The target is a bacterial CopY family transcriptional regulator.

Target sequence: MSSEAKGLSRREREILEALYRLGRASAVEIREEMESPPSNTAVRTLLTILVDKGHVRFAQEGAKYIYEPVVPRDEMAKNVISGVVDTFFGGSIERVVATLVNSQESKLSDEQISRLEKIIEQAKREGK

Starting minibinder sequence: MSPEDLEAIVEALLRILRRLRRELREEQRRRREAGESDEEEDRAFDRQLRELRRHERQLEFFYRINFS

Modelled complex:
Amino acid sequence: MSSEAKGLSRREREILEALYRLGRASAVEIREEMESPPSNTAVRTLLTILVDKGHVRFAQEGAKYIYEPVVPRDEMAKNVISGVVDTFFGGSIERVVATLVNSQESKLSDEQISRLEKIIEQAKREGK
Amino acid sequence: MSPEDLEAIVEALLRILRRLRRELREEQRRRREAGESDEEEDRAFDRQLRELRRHERQLEFFYRINFS
């Protein structure tokens, strides 16, 4: 496993977060989306680092580079959640639901838990 | 799955992972104080704690791009 997939700095994460919210953007647009952005030069340097690490790709569109995340938002969501489910719940969404229902620290309403159970049950009936 | 249900699930998962990390750290501390641990065991705890924190940060990142 590559250790390069780890250890994004706080600023690198903030840029990637801005880019995911924008989808596709120039460096200026990314900087404008950030709450307390660094300089334009720093943003471009951090984007180069993210490209080198395989998190961002770009293409030249006219006079500007347009950046986008390598992993689409939807695929990223699946990867992050499945990683937790696989690692800590044995790959079972039913165990996730059972843990959430039984956890006193859960803030899920009874309605939300019921809807979640129905969604999972419906998916199981429609699955192969 | 609705965005509200996904947000609630992610928030709950974060609480569970944070609880697990606290419990693991407390167990490590108890074993040290009882004289029941060695360097190899402590490194195993440290590896598990780092893995939990890695997943916490991934969930936090996902939460920020979708729900904040």

All structures here are computed, as is every verdict on whether an edit strengthens, weakens or maintains binding; none is measured.

The first step makes the binder edits S2Y, L6I and F61L, and the result is predicted to bind much more weakly than the starting design, which remains the template. F61 rests against the target's L16, E17, Y20 and M76, while S2 and L6 only graze the target. Shrinking F61 is a plausible cause, but the variant has no reliable modelled pose to test this.

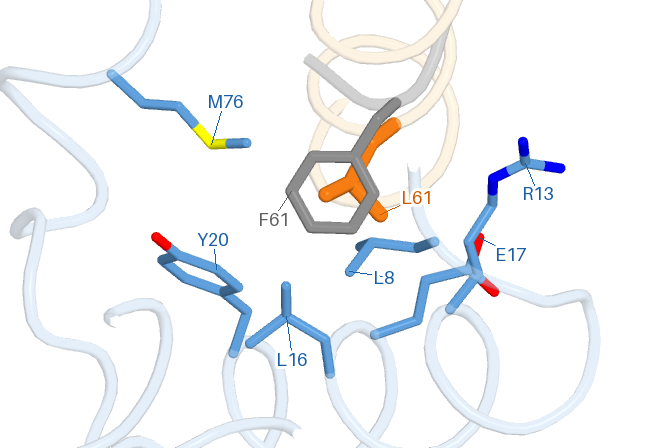
F61L beside target L16, E17, Y20 and M76, with the old side chain gray, the new one orange and target residues blue. These views use one predicted model apiece and draw its polar contacts as dashes; some don't hold up in repeat predictions, and the text doesn't count them.

With R15D and I16D, the binder is predicted to bind much more weakly, and the template stands. Again no dependable pose emerges. Aspartate at 15 could relieve repulsion from target K107, but aspartate at 16 replaces a side chain nestled against target F89, T99 and L100. Burying a charge there is probably costly.

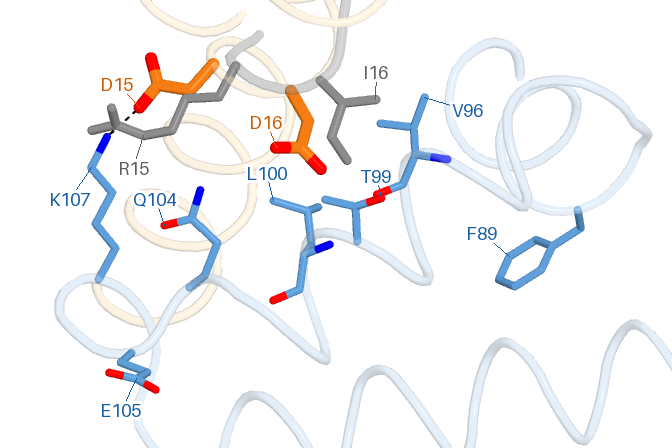
I16D and R15D with target F89, T99, L100 and K107.

R19Y and R22H leave predicted binding about the same and are not retained. Both arginines form salt bridges with target E105, whereas the tyrosine only brushes target T99 and the histidine has no lasting partner. These bridges appear dispensable.

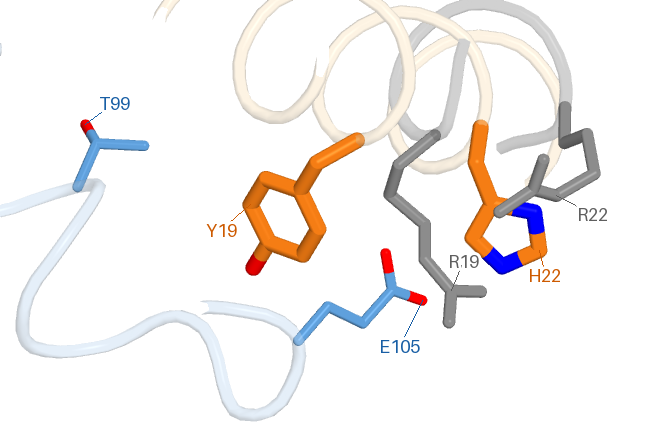
R19Y and R22H with target T99 and E105.

The next step combines P3R, A8F and I9V, giving a new template that is predicted to bind much more tightly. Alanine 8 reaches only target L108; phenylalanine adds Q112 and L116. Valine 9 keeps target L116 and also meets I81 and I119. The broader nonpolar contact probably outweighs placing R3 near the like-charged target R73, though no edit is isolated.

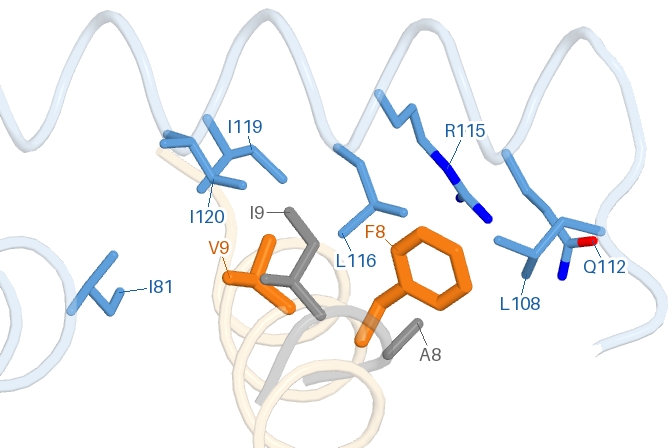
I9V and A8F with target I81, L108, Q112, L116 and I119.

A binder carrying F8E and V9F is predicted to bind more weakly and is set aside. Glutamate gives up the ring's packing for a glancing contact with target R115. Phenylalanine 9 reaches target V96 and I120 but leaves I81 and I119, and binder L13 and L59 also lose contacts, suggesting that its bulk disturbs the fit.

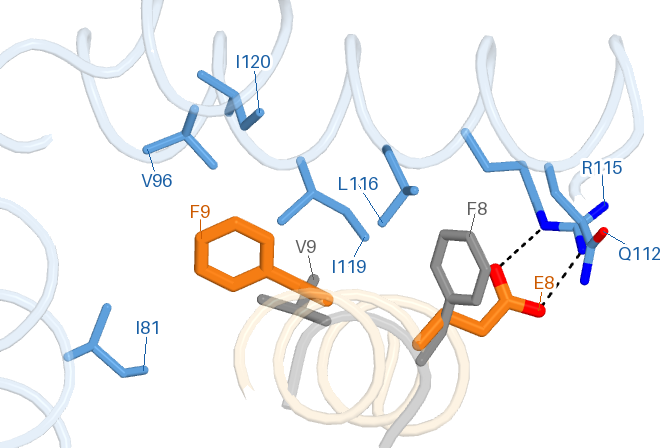
V9F and F8E with target I81, V96, R115, L116 and I120.

L6V, E51R and R64L also yield a design predicted to bind more weakly, so the template is unchanged. Position 6 stays marginal, and position 51 lies against target T87 and F88 with either charge. The clearest loss is the salt bridge from R64 to target E17, which leucine cannot form.

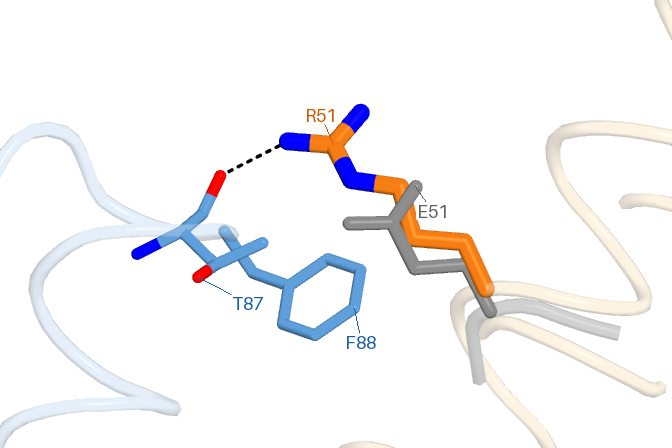
E51R with target T87 and F88.

With N66D alone, the binder is predicted to bind more tightly and becomes the template. Asparagine's hydrogen bond to target R73 turns into a salt bridge. Aspartate has nearly the same shape, so it likely adds charge attraction with little steric cost.

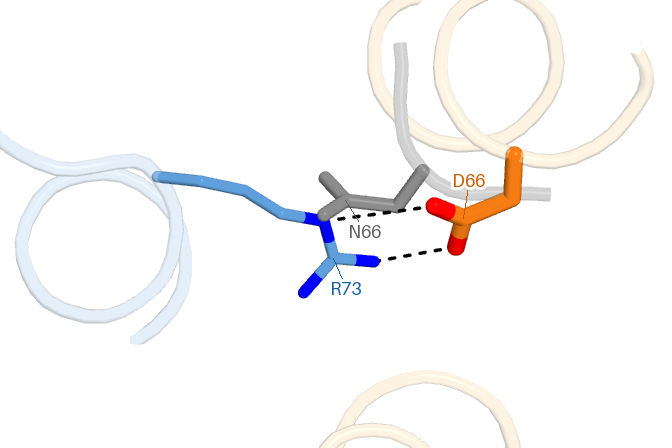
N66D with target R73.

Adding E7K and F62V produces a design predicted to bind more tightly still, and both edits are carried forward. Position 7 has no persistent target contact before or after. Valine 62 touches the same target residues as phenylalanine, M76, A77 and V80, and may fit them more comfortably. Binder Q58 also gains a hydrogen bond to the backbone of target S2.

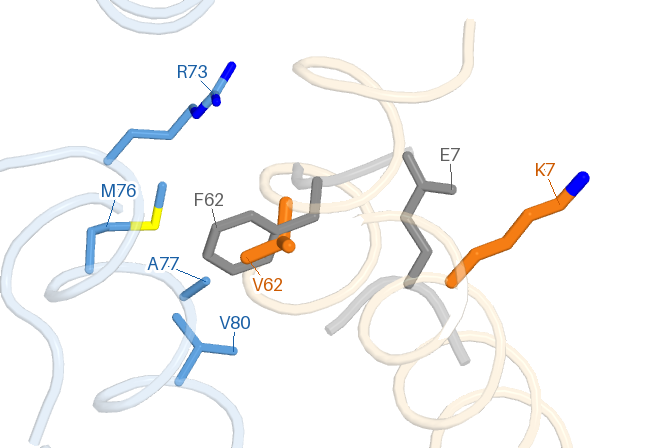
F62V and E7K with target M76, A77 and V80.

The combination of L13F, V62H and R64W is predicted to bind much more weakly and is dropped. Phenylalanine 13 extends beyond target I81 and V84 to V85, V96 and I120, but binder V9, I16 and L17 each lose a contact, hinting at crowding. Histidine 62 hydrogen-bonds to the backbone of target R73 but leaves V80. Tryptophan 64 trades the salt bridge with target E17 for contact with target L8.

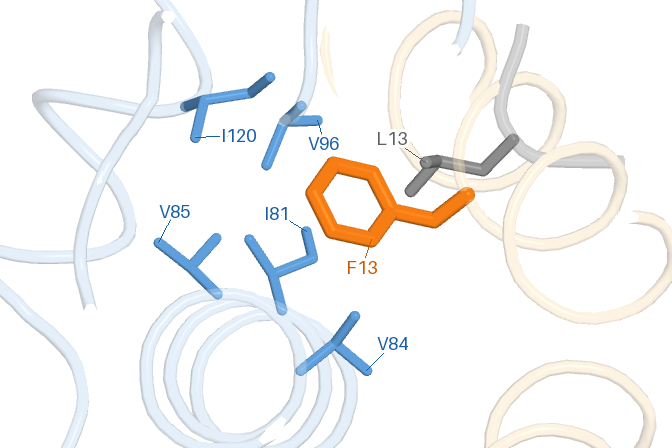
L13F with target I81, V84, V85, V96 and I120.

L6E, L13F and F61Y likewise give a binder predicted to bind much more weakly, and the template holds. Glutamate 6 sits near the like-charged target D74, and phenylalanine 13 reaches as far as before. Tyrosine 61 keeps target E17 and M76 but loses E4, L16 and Y20. Any of the three could contribute.

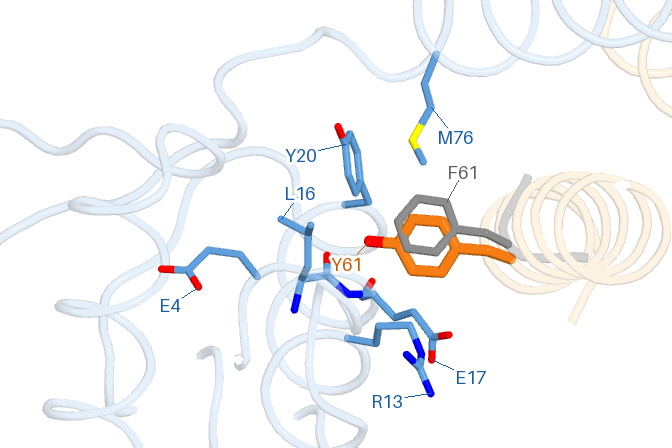
F61Y with target E4, L16, E17, Y20 and M76.

V9I by itself makes no appreciable difference to predicted binding, so valine stays. Isoleucine keeps target I81, L116 and I119 and adds I120. Either branched side chain seems to fit, which suggests that I9V was not the main source of the earlier gain.

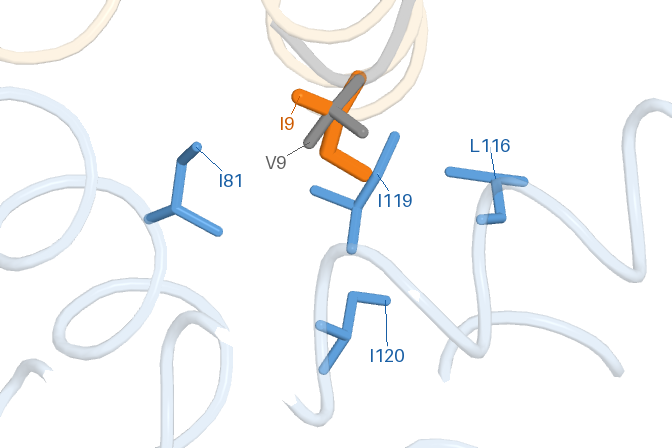
V9I with target I81, L116, I119 and I120.

Paired with L52I, V9I is again predicted to bind about as tightly as the template, which is kept. Isoleucine 9 makes the same contacts, and isoleucine 52 leans on target F88 just as leucine does.

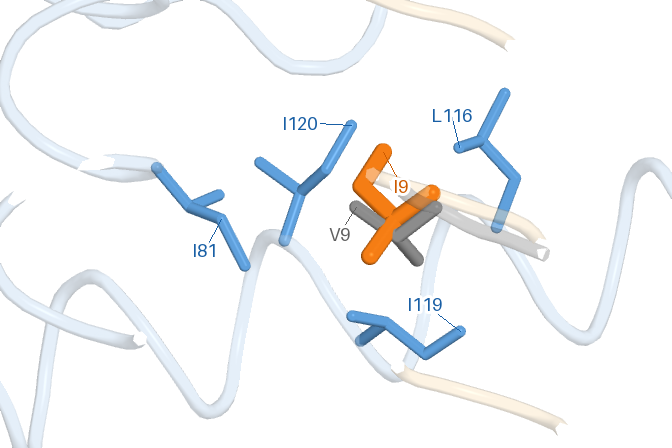
V9I, from the pairing with L52I, beside target I81, L116, I119 and I120.

After F8W and V9Y, the binder is predicted to bind more weakly, and neither edit is kept. Tryptophan retains target Q112 and L116 but loses L108 and R115, while tyrosine exchanges target L116 for I93. Binder M1, E4 and D5 lose contacts too, as though the larger rings displace the start of the first helix.

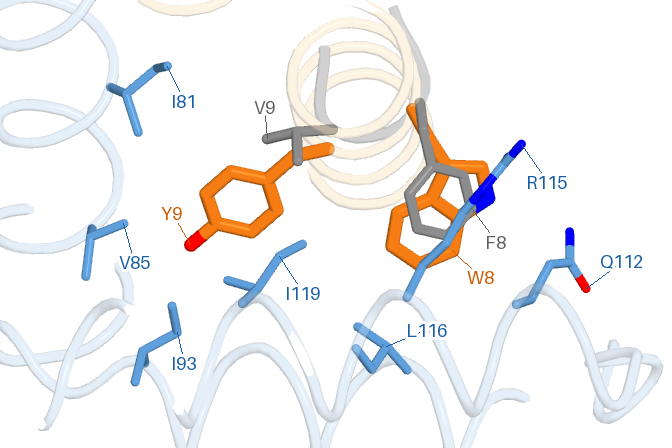
F8W and V9Y with target I81, I93, Q112, R115 and L116.

The step with E4R, Q58I and F61K is predicted to bind much more weakly and is discarded. Arginine 4 loses a backbone hydrogen bond with target R115, and isoleucine 58 keeps target V80 but cannot hydrogen-bond to S2. Lysine 61 holds none of phenylalanine's contacts, probably because its charge favors water, and binder R64 loses its salt bridge.

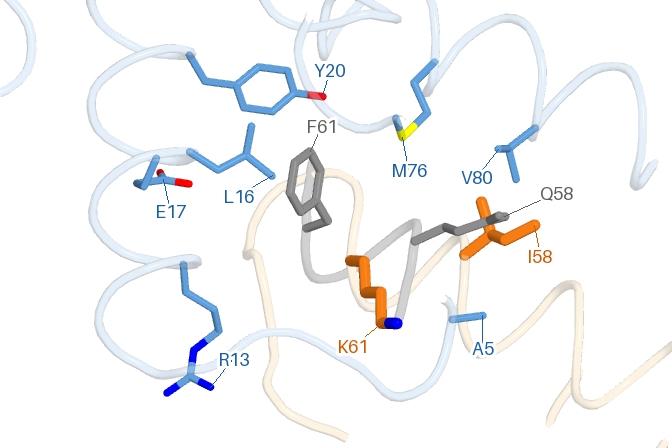
F61K and Q58I with target L16, E17, Y20, M76 and V80.

R19S, L52Y and F61M together are predicted to bind more tightly and define the new template. Serine 19 only skims target S103 and E105, and tyrosine 52 maintains contact with target F88. Methionine 61 keeps target L16, E17 and Y20 while giving up E4 and M76. Its flexible, nonpolar chain may suit this patch, but the contacts do not clearly explain the gain.

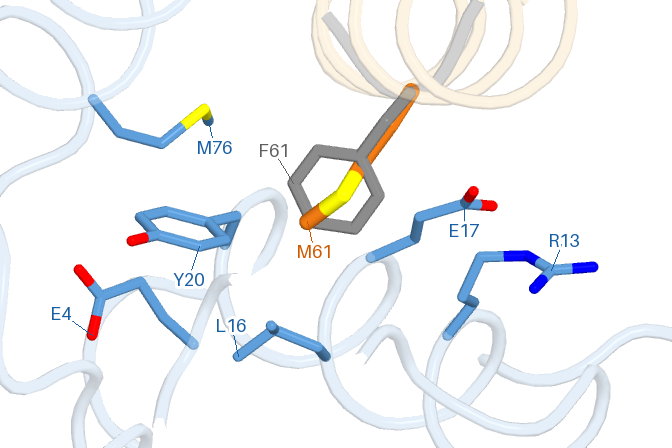
F61M with target L16, E17, Y20 and M76.

The single reversion V62F is predicted to bind much more weakly, and valine remains. The ring touches target M76 and A77 but loses V80, and several contacts shift in the binder's other helix. This supports the inference that the site prefers a compact side chain.

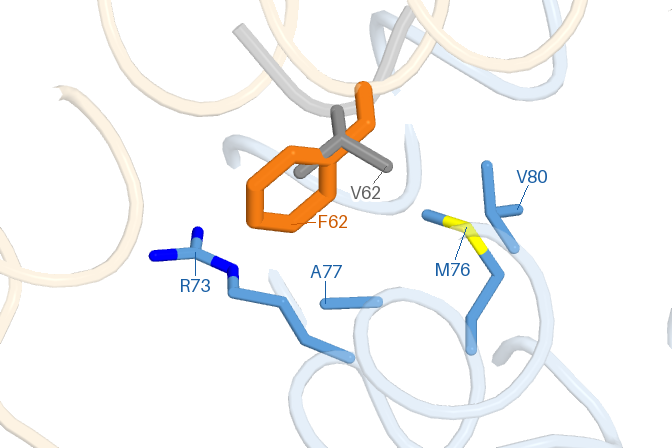
V62F with target M76, A77 and V80.

With F8W, L17R and L20D, the design is predicted to bind much more weakly and is not adopted. Tryptophan moves from target Q112, R115 and I119 toward L100 and L108. Arginine 17 keeps target F88 but loses V84, and aspartate 20 abandons target F89 and T99. Replacing two leucines with charges beside this hydrophobic surface is a likely penalty.

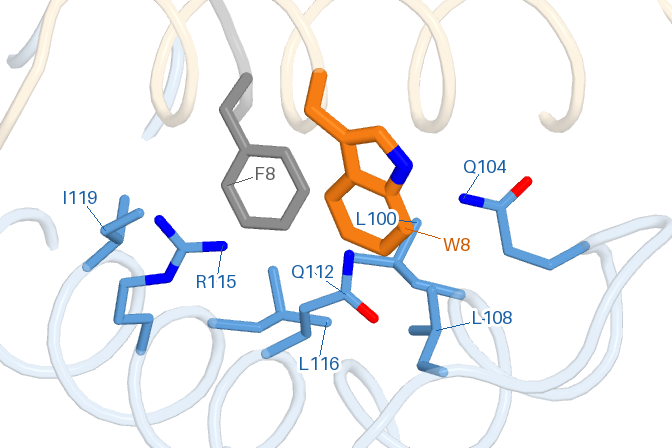
F8W with target L100, L108, Q112, R115, L116 and I119.

I16V with V62A is predicted to bind much more weakly, leaving the template in place. Valine 16 keeps target F89 and L100 but falls short of T99. Alanine 62 loses target M76 and V80 and scarcely reaches A77. Both edits remove nonpolar bulk and probably leave gaps.

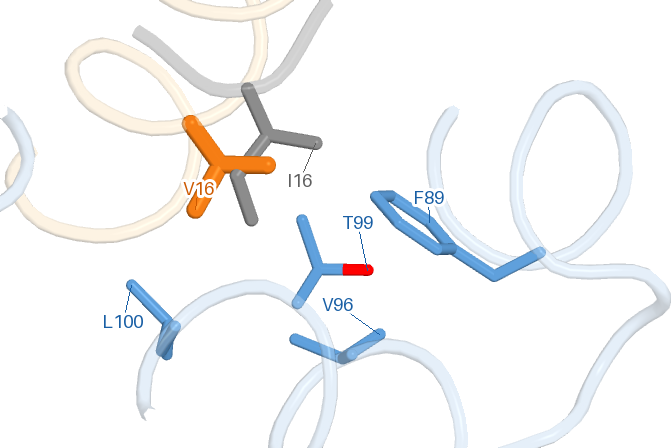
I16V with target F89, T99 and L100.

The best design overall carries P3R, E7K, A8F, I9V, R19S, L52Y, F61M, F62V and N66D. It has a confidently modelled interface and is predicted to bind much more tightly than the starting design.

Final sequence: MSREDLKFVVEALLRILRSLRRELREEQRRRREAGESDEEEDRAFDRQLREYRRHERQLEMVYRIDFS

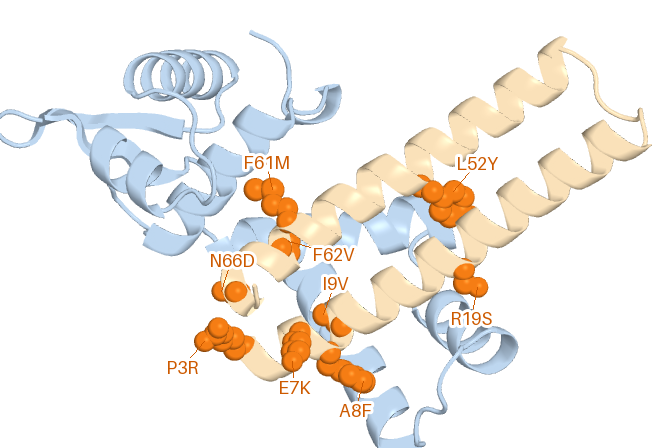
The final complex, with the target pale blue, the binder pale orange and side chains that differ from the start as orange spheres.

For this target, the predictions favor closely sized nonpolar side chains on two binder helices. On the first, they favor phenylalanine at 8 against target Q112, R115, L116 and I119, and valine or isoleucine at 9 against I81, L116 and I119. Binder L13, I16, L17 and L20 cover the hydrophobic surface around target V84, F88, F89 and L100.

On the second helix, they favor methionine or phenylalanine at 61 against target L16, E17 and Y20, and valine at 62 against M76, A77 and V80. Aspartate at 66 pairs with target R73, and arginine at 64 with target E17. Binder H55, L59 and I65 also contact the target but are never varied.

The predictions disfavor phenylalanine at 62. Less certainly, because these edits come in combinations, they disfavor alanine or histidine at 62, rings at 9 or 13, tryptophan at 8, leucine or tyrosine at 61, loss of R64, and charges at 8, 16, 17, 20 or 61. Positions 19, 22 and 52 appear more forgiving.